# Designing a minibinder for a Xenorhabdus DJ-1/PfpI protein

The target is a DJ-1/PfpI family protein from Xenorhabdus, possibly a single domain of it.

Target sequence: MYTVAMVIFDEFTDIDYFLMRDIFGRCRNDFNVKVLGTKPHHTSILGQKVEIDDHISLANDADVVLFSSGQLGTRKVLADDNFINSFKLDRQRQIIGSICSGSFILQKLGLLDGIQATTHPYARSAFINMGADIEDKPLVVRGNIGTAGGCLSAMYLTGWIAEKLFDSEKRRKMHHPLIPVNQHELFENIIADAISDAKK

Its site is mostly helical, with a few loop residues. The binder has 87 residues and meets it mainly through helices 3 and 4.

Starting binder: MSMSDEELLEYMLKKIRDLREKIKENGNDLEALKELLDEAREIIENSNDEELVMTIFYDIVSLLEDYGGDKTKEDVEELHKYVLDNQ

In silico complex, binder last:
């Protein structure tokens, strides 16, 4: 069983968080999900109030750390020294990922130094302005770091994590409930190709 | 003016980048930041293209969070509320 720390903050983007949370939450024997924040509750950009399991500093002890996205909310936490200085992540030992503008947090933490990354297509220019080395793929993987862009790229990010910690059969089983009727082979090919291309 | 959304986007992104470089060379310029924010807001308010709106929003907010500080905070909050209300 692996601990998955999911970091959220006020005005986090609903689908980017909830899709990943739902995917890992279906595999209770494999993942112990901890939802992390700086307050007892954080409210999403669409008004959903989410209870926080522990302070963001617990991410330093997790096997997997995932940063959710936001619009202005992401920029606010980037400007918050208490938020930023709570993380002492180790990309040599921990699997670290981001969805969409969550990559801004990885960049701010120095975790993307010397490697390529991706982000949401609408956040691309802002990410470059932060000094990012962009690769225009839905998922980019370098060592233990995975960055994903676009809400549906959560399938690729979570799939890569499942393959890295287990195997491709676990990944297929983890994703299976989300696949549209009669589209299993189609989505398997799309997901497998995205994960394979992400490492190149 | 009959600029395409792509042309307008590139125009605005270039202005944001150029002001960022000017600030790095010559020091902060709150008046120029606020003028550029006003221009970005006008473009955002007159567009139905989500890519244009959100890309400009991410870029202008990044610039203002880096250099605008408390002096532009309320303006940024107002812009974000407009974007959310009109998505």
């Amino acid at each position: 069983m692996y601990t998955v720390a999911m970091v959220i903050f006020d005005e986090f983007t609903d689908i980017d968080y909830f899709l990943m949370r739902d995917i890992f939450g279906r595999c209770r024997n494999d993942f112990n999900v901890k939802v992390l924040g700086t307050k007892p509750h954080h409210t999403s950009i669409l008004g959903q109030k989410v209870e926080i399991d522990d302070h963001i500093s617990l991410a330093n002890d997790a096997d997997v750390v995932l940063f959710s996205s936001g619009q202005l909310g992401t920029r606010k936490v980037l400007a918050d020294d208490n938020f930023i200085n709570s993380f002492k992540l180790d990309r040599q030992r921990q699997i670290i990922g981001s969805i969409c503008s969550g990559s801004f947090i990885l960049q701010k933490l120095g975790l993307l130094d010397g490697i390529q990354a991706t982000t949401h297509p609408y956040a691309r220019s802002a990410f470059i302005n932060m000094g990012a080395d962009i690769e225009d793929k839905p998922l980019v993987v370098r060592g233990n770091i995975g960055t994903a862009g676009g809400c549906l790229s959560a399938m690729y990010l979570t799939g890569w994590i499942a393959e890295k910690l287990f195997d491709s059969e676990k990944r297929r089983k983890m994703h299976h409930p989300l696949i549209p009727v009669n589209q299993h082979e189609l989505f398997e090919n799309i997901i497998a190709d995205a994960i394979s291309d992400a490492k190149k | 003016m009959s600029m395409s959304d792509e042309e307008l986007l590139e125009y605005m992104l270039k202005k944001i980048r150029d002001l960022r470089e000017k600030i790095k060379e010559n020091g902060n310029d709150l008046e120029a930041l606020k003028e550029l924010l006003d221009e970005a807001r006008e473009i955002i308010e007159n567009s139905n293209d989500e890519e244009l709106v959100m890309t400009i929003f991410y870029d202008i907010v990044s610039l203002l969070e880096d250099y605008g500080g408390d002096k532009t905070k309320e303006d940024v909050e107002e812009l974000h509320k407009y974007v959310l209300d009109n998505q």

All structures and binding effects here are computed, and none has been tested experimentally. Residues belong to the binder unless identified as the target's.

## Helices 3 and 4

What happens with tyrosine in place of Phe57, lysine in place of Glu65 and leucine in place of Glu77? Phe57 and Glu65 graze the target's Leu72, while Glu77 forms a salt bridge with its Lys76. Predicted binding is much weaker. No reliable pose emerges, though losing the salt bridge may contribute.

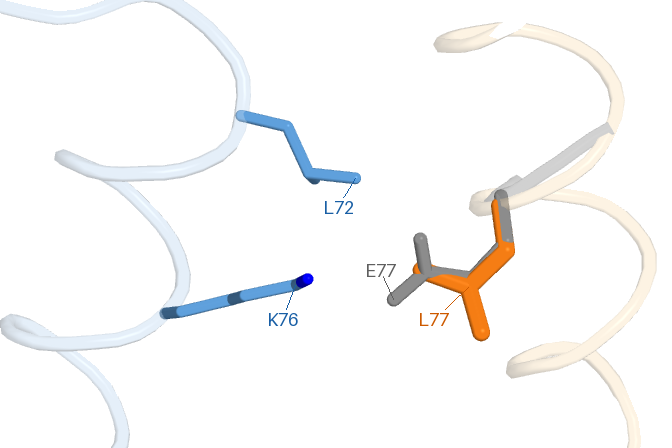
Leucine in place of Glu77, overlaid on the earlier pose, with the old side chain gray, the new one orange and the target's Leu72 and Lys76 blue. Here and below, any dashes link polar atoms that lie close in one sampled model; some don't hold up in repeat predictions, and the text doesn't count them.

How does the binder fare with serine in place of Asp59, glutamine in place of Ser62 and isoleucine in place of Val76? Asp59 hydrogen-bonds to the target's Ser125 and Ala126 backbone, Ser62 skims its Arg75, and Val76 rests on its Leu72. The modelled interface deteriorates sharply. The placement is uncertain, but serine may be too short to keep Asp59's bonds.

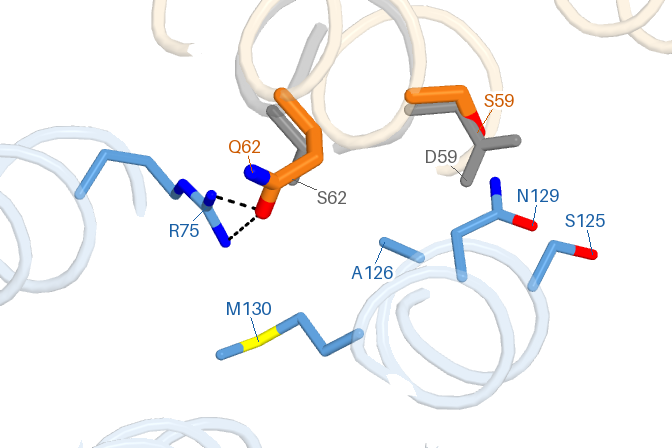
Serine in place of Asp59 and glutamine in place of Ser62, with the target's Arg75, Ser125 and Ala126.

What about phenylalanine in place of both Glu50 and Met54, leucine in place of Phe57 and alanine in place of Tyr58? Glu50 and Met54 lie against the target's Tyr122, and Phe57 borders its Leu72. Tyr58 hydrogen-bonds to the target's Gly70 backbone and nestles among its Gln71, Ser101, Phe104, Tyr122 and Ala123. Predicted affinity is far lower, with no dependable pose. Removing Tyr58's ring plausibly leaves a cavity.

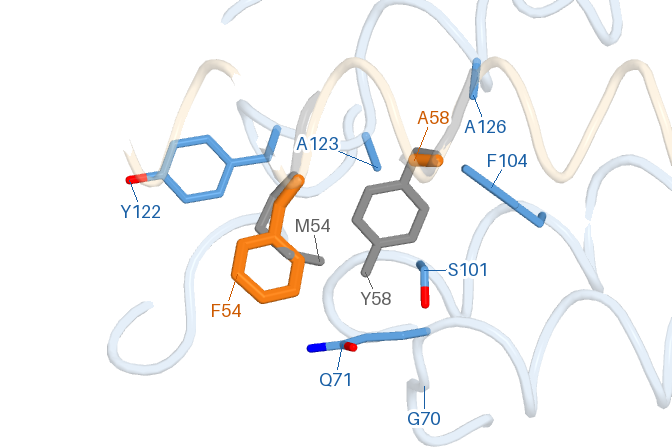
Alanine in place of Tyr58 and phenylalanine in place of Met54, overlaid on the earlier pose, with the target's Gly70, Gln71, Phe104 and Tyr122.

What follows from aspartate in place of Glu51, isoleucine in place of Leu63 and arginine in place of His80? Glu51 touches the target's Tyr122, and Leu63 has no lasting contact. His80 hydrogen-bonds to the target's Gln71 and lies against its Leu72. Predicted binding is again much weaker, and the pose unresolved. Long, charged arginine may fit poorly where the compact ring sits.

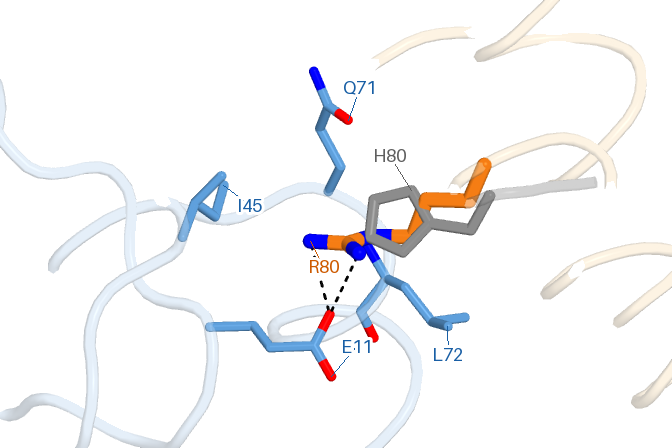
Arginine in place of His80, with the target's Glu11, Ile45, Gln71 and Leu72.

## Helix 3 and neighboring helix 1

What is the effect of lysine in place of Leu9 and phenylalanine in place of Ser62? Leu9 makes no steady contact, and Ser62 only brushes the target's Arg75 and Ala126. The modelled interface improves, making this the running best. Phe62 reaches the target's Thr74, Arg75, Leu78, Phe104, Ala126 and Met130, although Tyr58 loses some packing. Covering this largely nonpolar patch probably helps, since Lys9 stays off the interface.

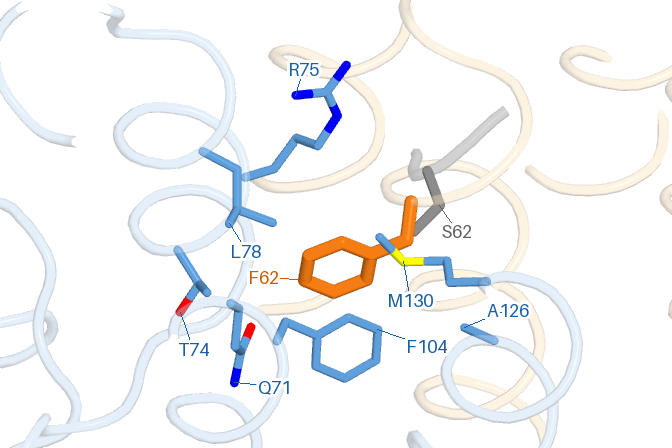
Phenylalanine in place of Ser62, with the target's Arg75, Leu78, Phe104 and Met130.

What changes with threonine in place of Arg20 and lysine in place of Thr55? Arg20 hydrogen-bonds to the target's Asn129 backbone, and Thr55 grazes its Tyr122. Predicted affinity is lower. Lys55 leans on that tyrosine, but Thr20 loses contact and Asp66's salt bridge to the target's Arg75 disappears. The lost polar bonds may outweigh the added packing.

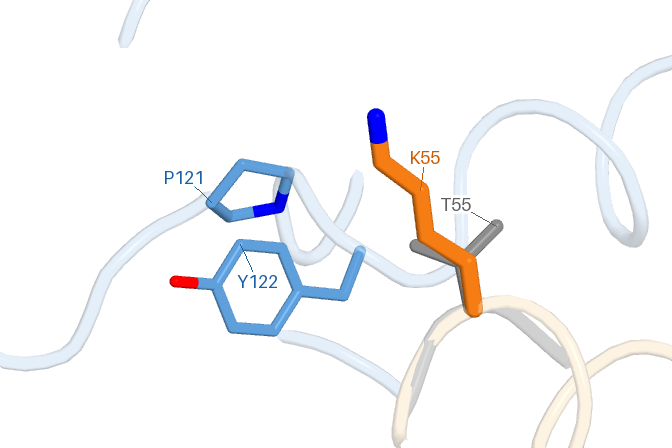
Lysine in place of Thr55, with the target's Pro121 and Tyr122.

How about arginine in place of Lys9, lysine in place of Arg17, serine in place of Asp59 and tyrosine in place of Phe62? Lys9 is off the interface, Arg17 and Asp59 hydrogen-bond to the target's Ser125, and Phe62 covers the nonpolar patch. Predicted binding is far weaker. Tyr62 bonds to the target's Gln71 backbone but leaves its Met130, while Lys17 and Ser59 keep only faint contacts. Losing both bonds to the target's Ser125 may be costly.

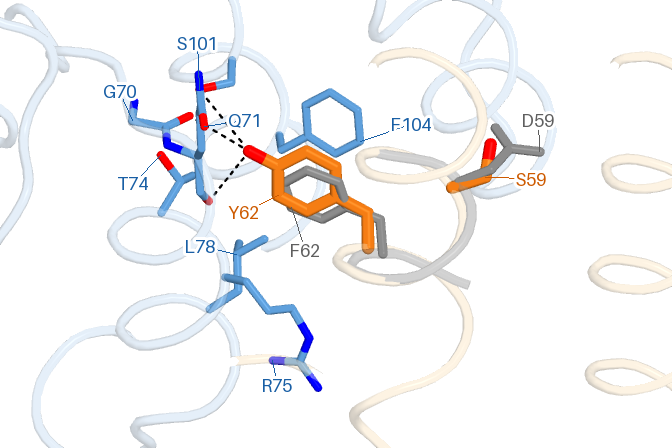
Tyrosine in place of Phe62 and serine in place of Asp59, with the target's Gln71, Arg75, Leu78 and Phe104.

## Helix 3 and the binder's periphery

What comes of asparagine in place of Ser2, tyrosine in place of Glu65 and isoleucine in place of Val83? Only Glu65 engages the target here, through a salt bridge with its Arg75. Predicted affinity is higher, and all three substitutions join the running best. Tyr65 spreads over the target's Leu72, Arg75 and Ala79, while Phe57 and Tyr58 gain packing. A broad ring seems to suit this surface better than a charge.

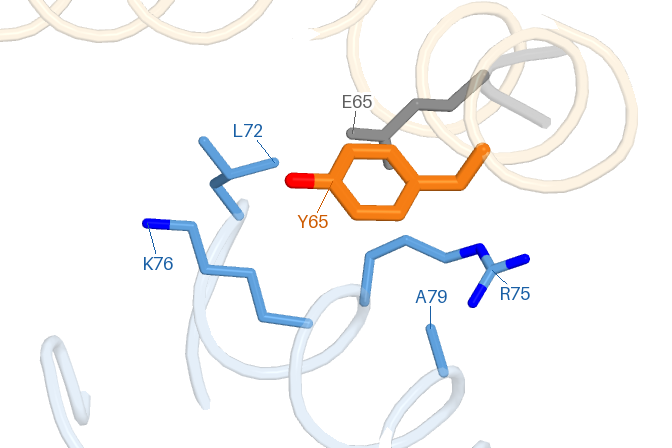
Tyrosine in place of Glu65, with the target's Leu72, Arg75, Lys76 and Ala79.

Do serine in place of Met1 and asparagine in place of Ile23 matter? Neither original residue steadily touches the target. Predicted binding is essentially unchanged, so the running best stands. The new residues also stay clear, and contacts gained and lost elsewhere may cancel.

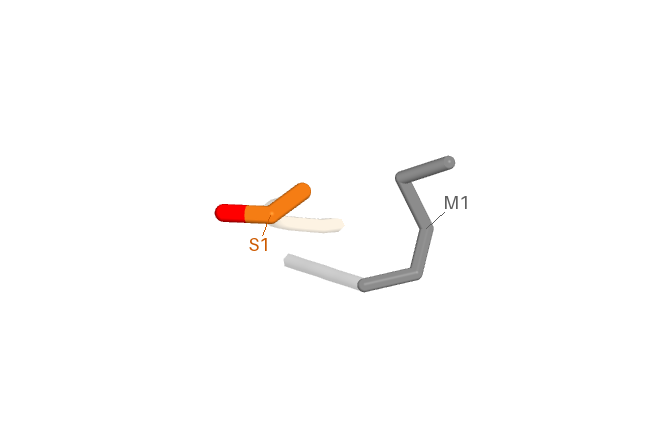
Serine in place of Met1, with no target residue near enough to draw.

What happens with asparagine in place of Arg17, leucine in place of Glu50, serine in place of Asp59 and aspartate in place of Val61? Arg17 now skims the target's Asn129, and Glu50 touches its Tyr122. Asp59 bonds to the target's Ser125, Ala126 and Asn129, and Val61 rests on its Leu72 and Arg75. The modelled interface deteriorates. Asp61 gains a salt bridge to that arginine while Asp66 loses its own, and Ser59 makes no hydrogen bonds. Trading bridges probably cannot repay that loss.

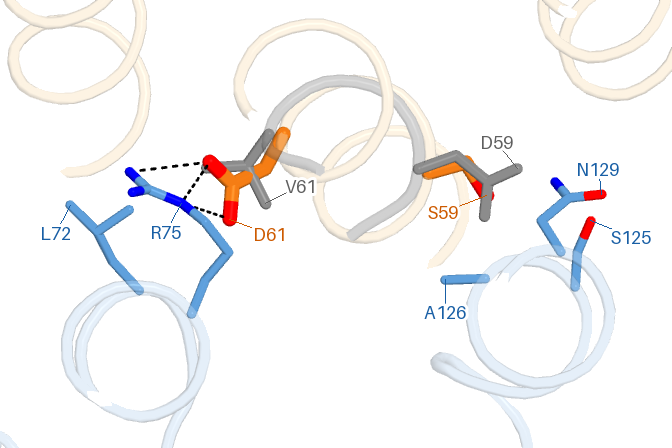
Serine in place of Asp59 and aspartate in place of Val61, with the target's Arg75, Ser125 and Asn129.

What about serine in place of Phe62 and phenylalanine in place of Tyr65? These rings flank the target's Arg75, reaching its Phe104 and Leu72 respectively. Predicted affinity holds about level, and the running best is kept. Ser62 hydrogen-bonds to the target's Arg75, and Phe65 adds contact with its Lys76. These gains may offset the lost packing, so a ring at 62 appears dispensable in this pairing.

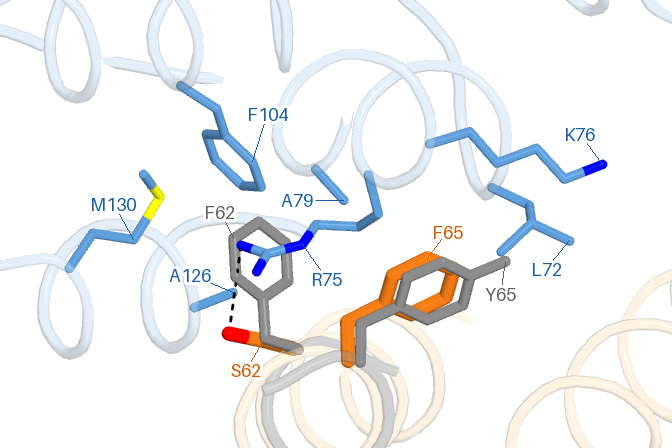
Serine in place of Phe62 and phenylalanine in place of Tyr65, with the target's Leu72, Arg75, Lys76 and Phe104.

## Around the target's Leu72 and Tyr122

How does the binder respond to leucine in place of Phe57 and valine in place of His80? Both rings lie against the target's Leu72, and His80 also bonds to its Gln71. Predicted binding is much weaker. Leu57 loses contact, and Val80 scarcely reaches the leucine and cannot make the hydrogen bond. Smaller side chains likely leave this surface uncovered.

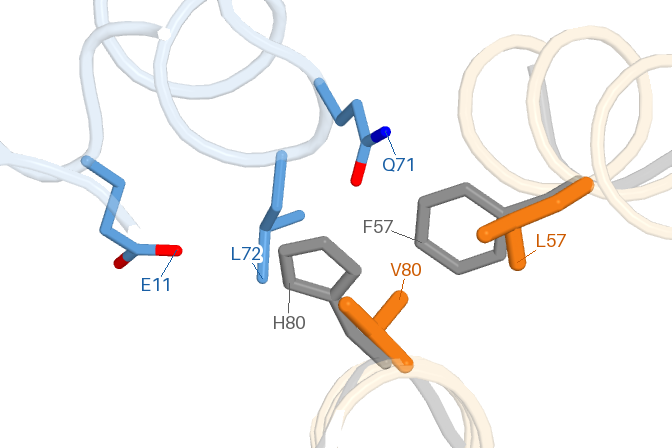
Valine in place of His80 and leucine in place of Phe57, with the target's Glu11, Gln71 and Leu72.

What follows from alanine in place of Glu50, leucine in place of Glu51 and proline in place of Val76? The glutamates touch the target's Tyr122, and Val76 its Leu72. The modelled interface deteriorates greatly. Leu51 adds contact with the target's Pro121, but Ala50 and Pro76 retain little packing. Proline may also distort helix 4.

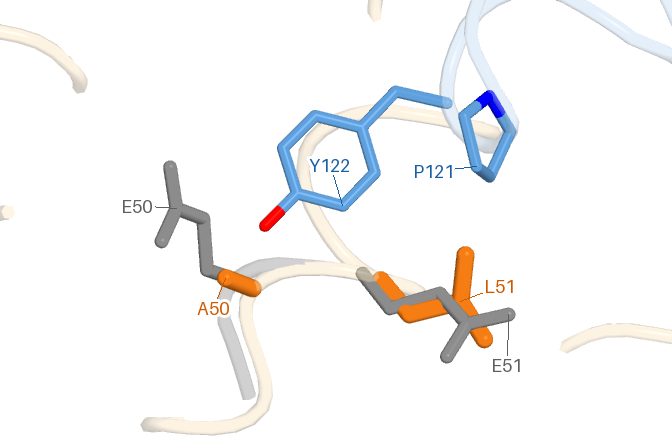
Leucine in place of Glu51 and alanine in place of Glu50, with the target's Pro121 and Tyr122.

And glutamine in place of Glu51, valine in place of Thr55, leucine in place of Val61 and tryptophan in place of Glu77? Glu51 and Thr55 border the target's Tyr122, Val61 and Glu77 touch its Leu72, and Glu77 pairs with its Lys76. Predicted affinity is far lower. The new residues still pack, but the salt bridge goes, and Phe57 and Tyr58 lose contacts. Extra bulk may nudge helix 3 out of place.

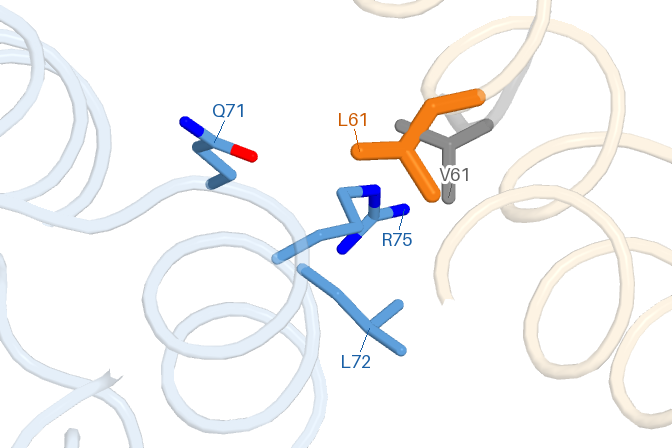
Leucine in place of Val61, with the target's Gln71, Leu72 and Arg75.

What is the effect of lysine in place of Arg17, methionine in place of Leu30, alanine in place of Glu35 and isoleucine in place of Val76? Arg17 brushes the target's Asn129, Val76 rests on its Leu72, and the others make no steady contact. Predicted binding is stronger, giving a new running best. Of the new residues, only Ile76 touches the target, at the same leucine. The contacts do not explain the gain, and the substitutions at 17 and 76 each appeared in an earlier, much poorer combination.

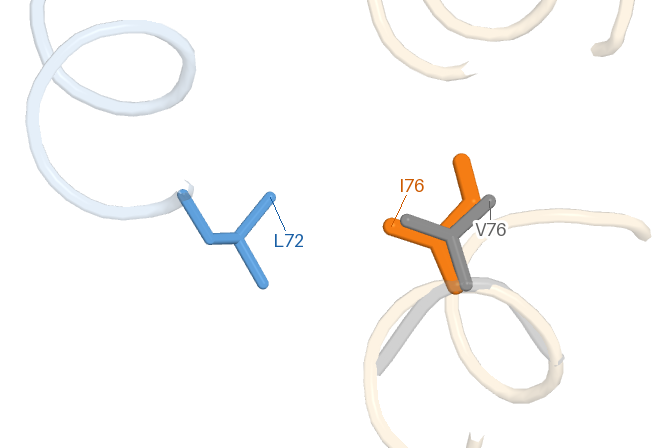
Isoleucine in place of Val76, with the target's Leu72.

What comes of methionine in place of Phe62, asparagine in place of Tyr65 and glutamate in place of His80? Phe62 covers the nonpolar patch, Tyr65 spans the target's Leu72 and Ala79, and His80 bonds to its Gln71. The modelled interface deteriorates sharply. Met62 covers less, while Asn65 and Glu80 bond to the target's Arg75, which loses Asp66. These polar contacts apparently cannot replace the rings.

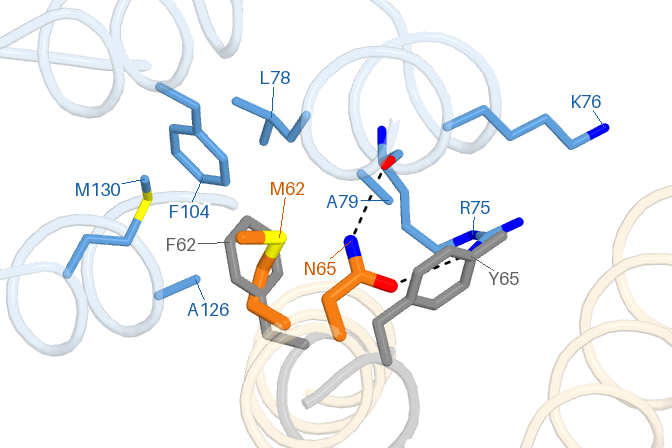
Methionine in place of Phe62 and asparagine in place of Tyr65, with the target's Arg75, Leu78, Ala79 and Phe104.

## The whole interface

The best design carries Asn2, Lys9, Lys17, Met30, Ala35, Phe62, Tyr65, Ile76 and Ile83. Its predicted binding is far stronger than the starting binder's, and its pose is modelled with confidence.

Final binder: MNMSDEELKEYMLKKIKDLREKIKENGNDMEALKALLDEAREIIENSNDEELVMTIFYDIVFLLYDYGGDKTKEDIEELHKYILDNQ

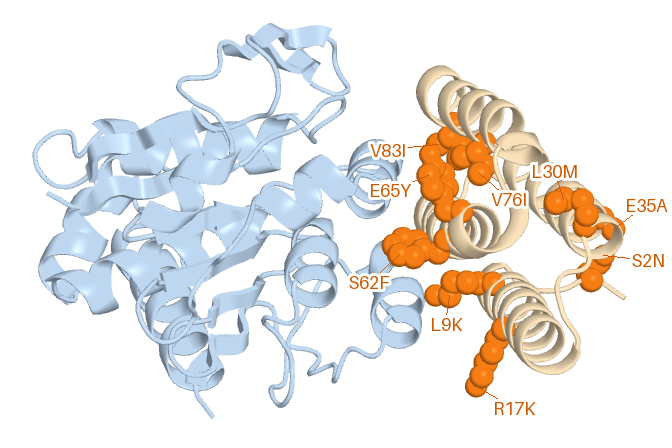
The final complex, with the target pale blue, the binder pale orange and side chains that differ from the start as orange spheres.

Because substitutions come in groups, lessons about single positions remain inferences. The predictions favor an aromatic face on helix 3: Tyr58 reaching the target's Gly70, phenylalanine at 57 against its Leu72, and tyrosine or phenylalanine at 65 along its Arg75. Phenylalanine at 62 suits the target's Leu78, Phe104 and Met130, though serine does about as well alongside Phe65. Val61 and Ile76 supply compact nonpolar packing, while Glu50, Glu51 and Met54 line the target's Tyr122.

The predictions also favor keeping the polar partners: Asp59 for the target's Ser125, Asp66 for its Arg75, Glu77 for its Lys76 and His80 for its Gln71. They argue against shrinking the side chains at 57, 58, 59 or 80, placing proline in helix 4, or giving up packing for extra charged contacts with the target's Arg75.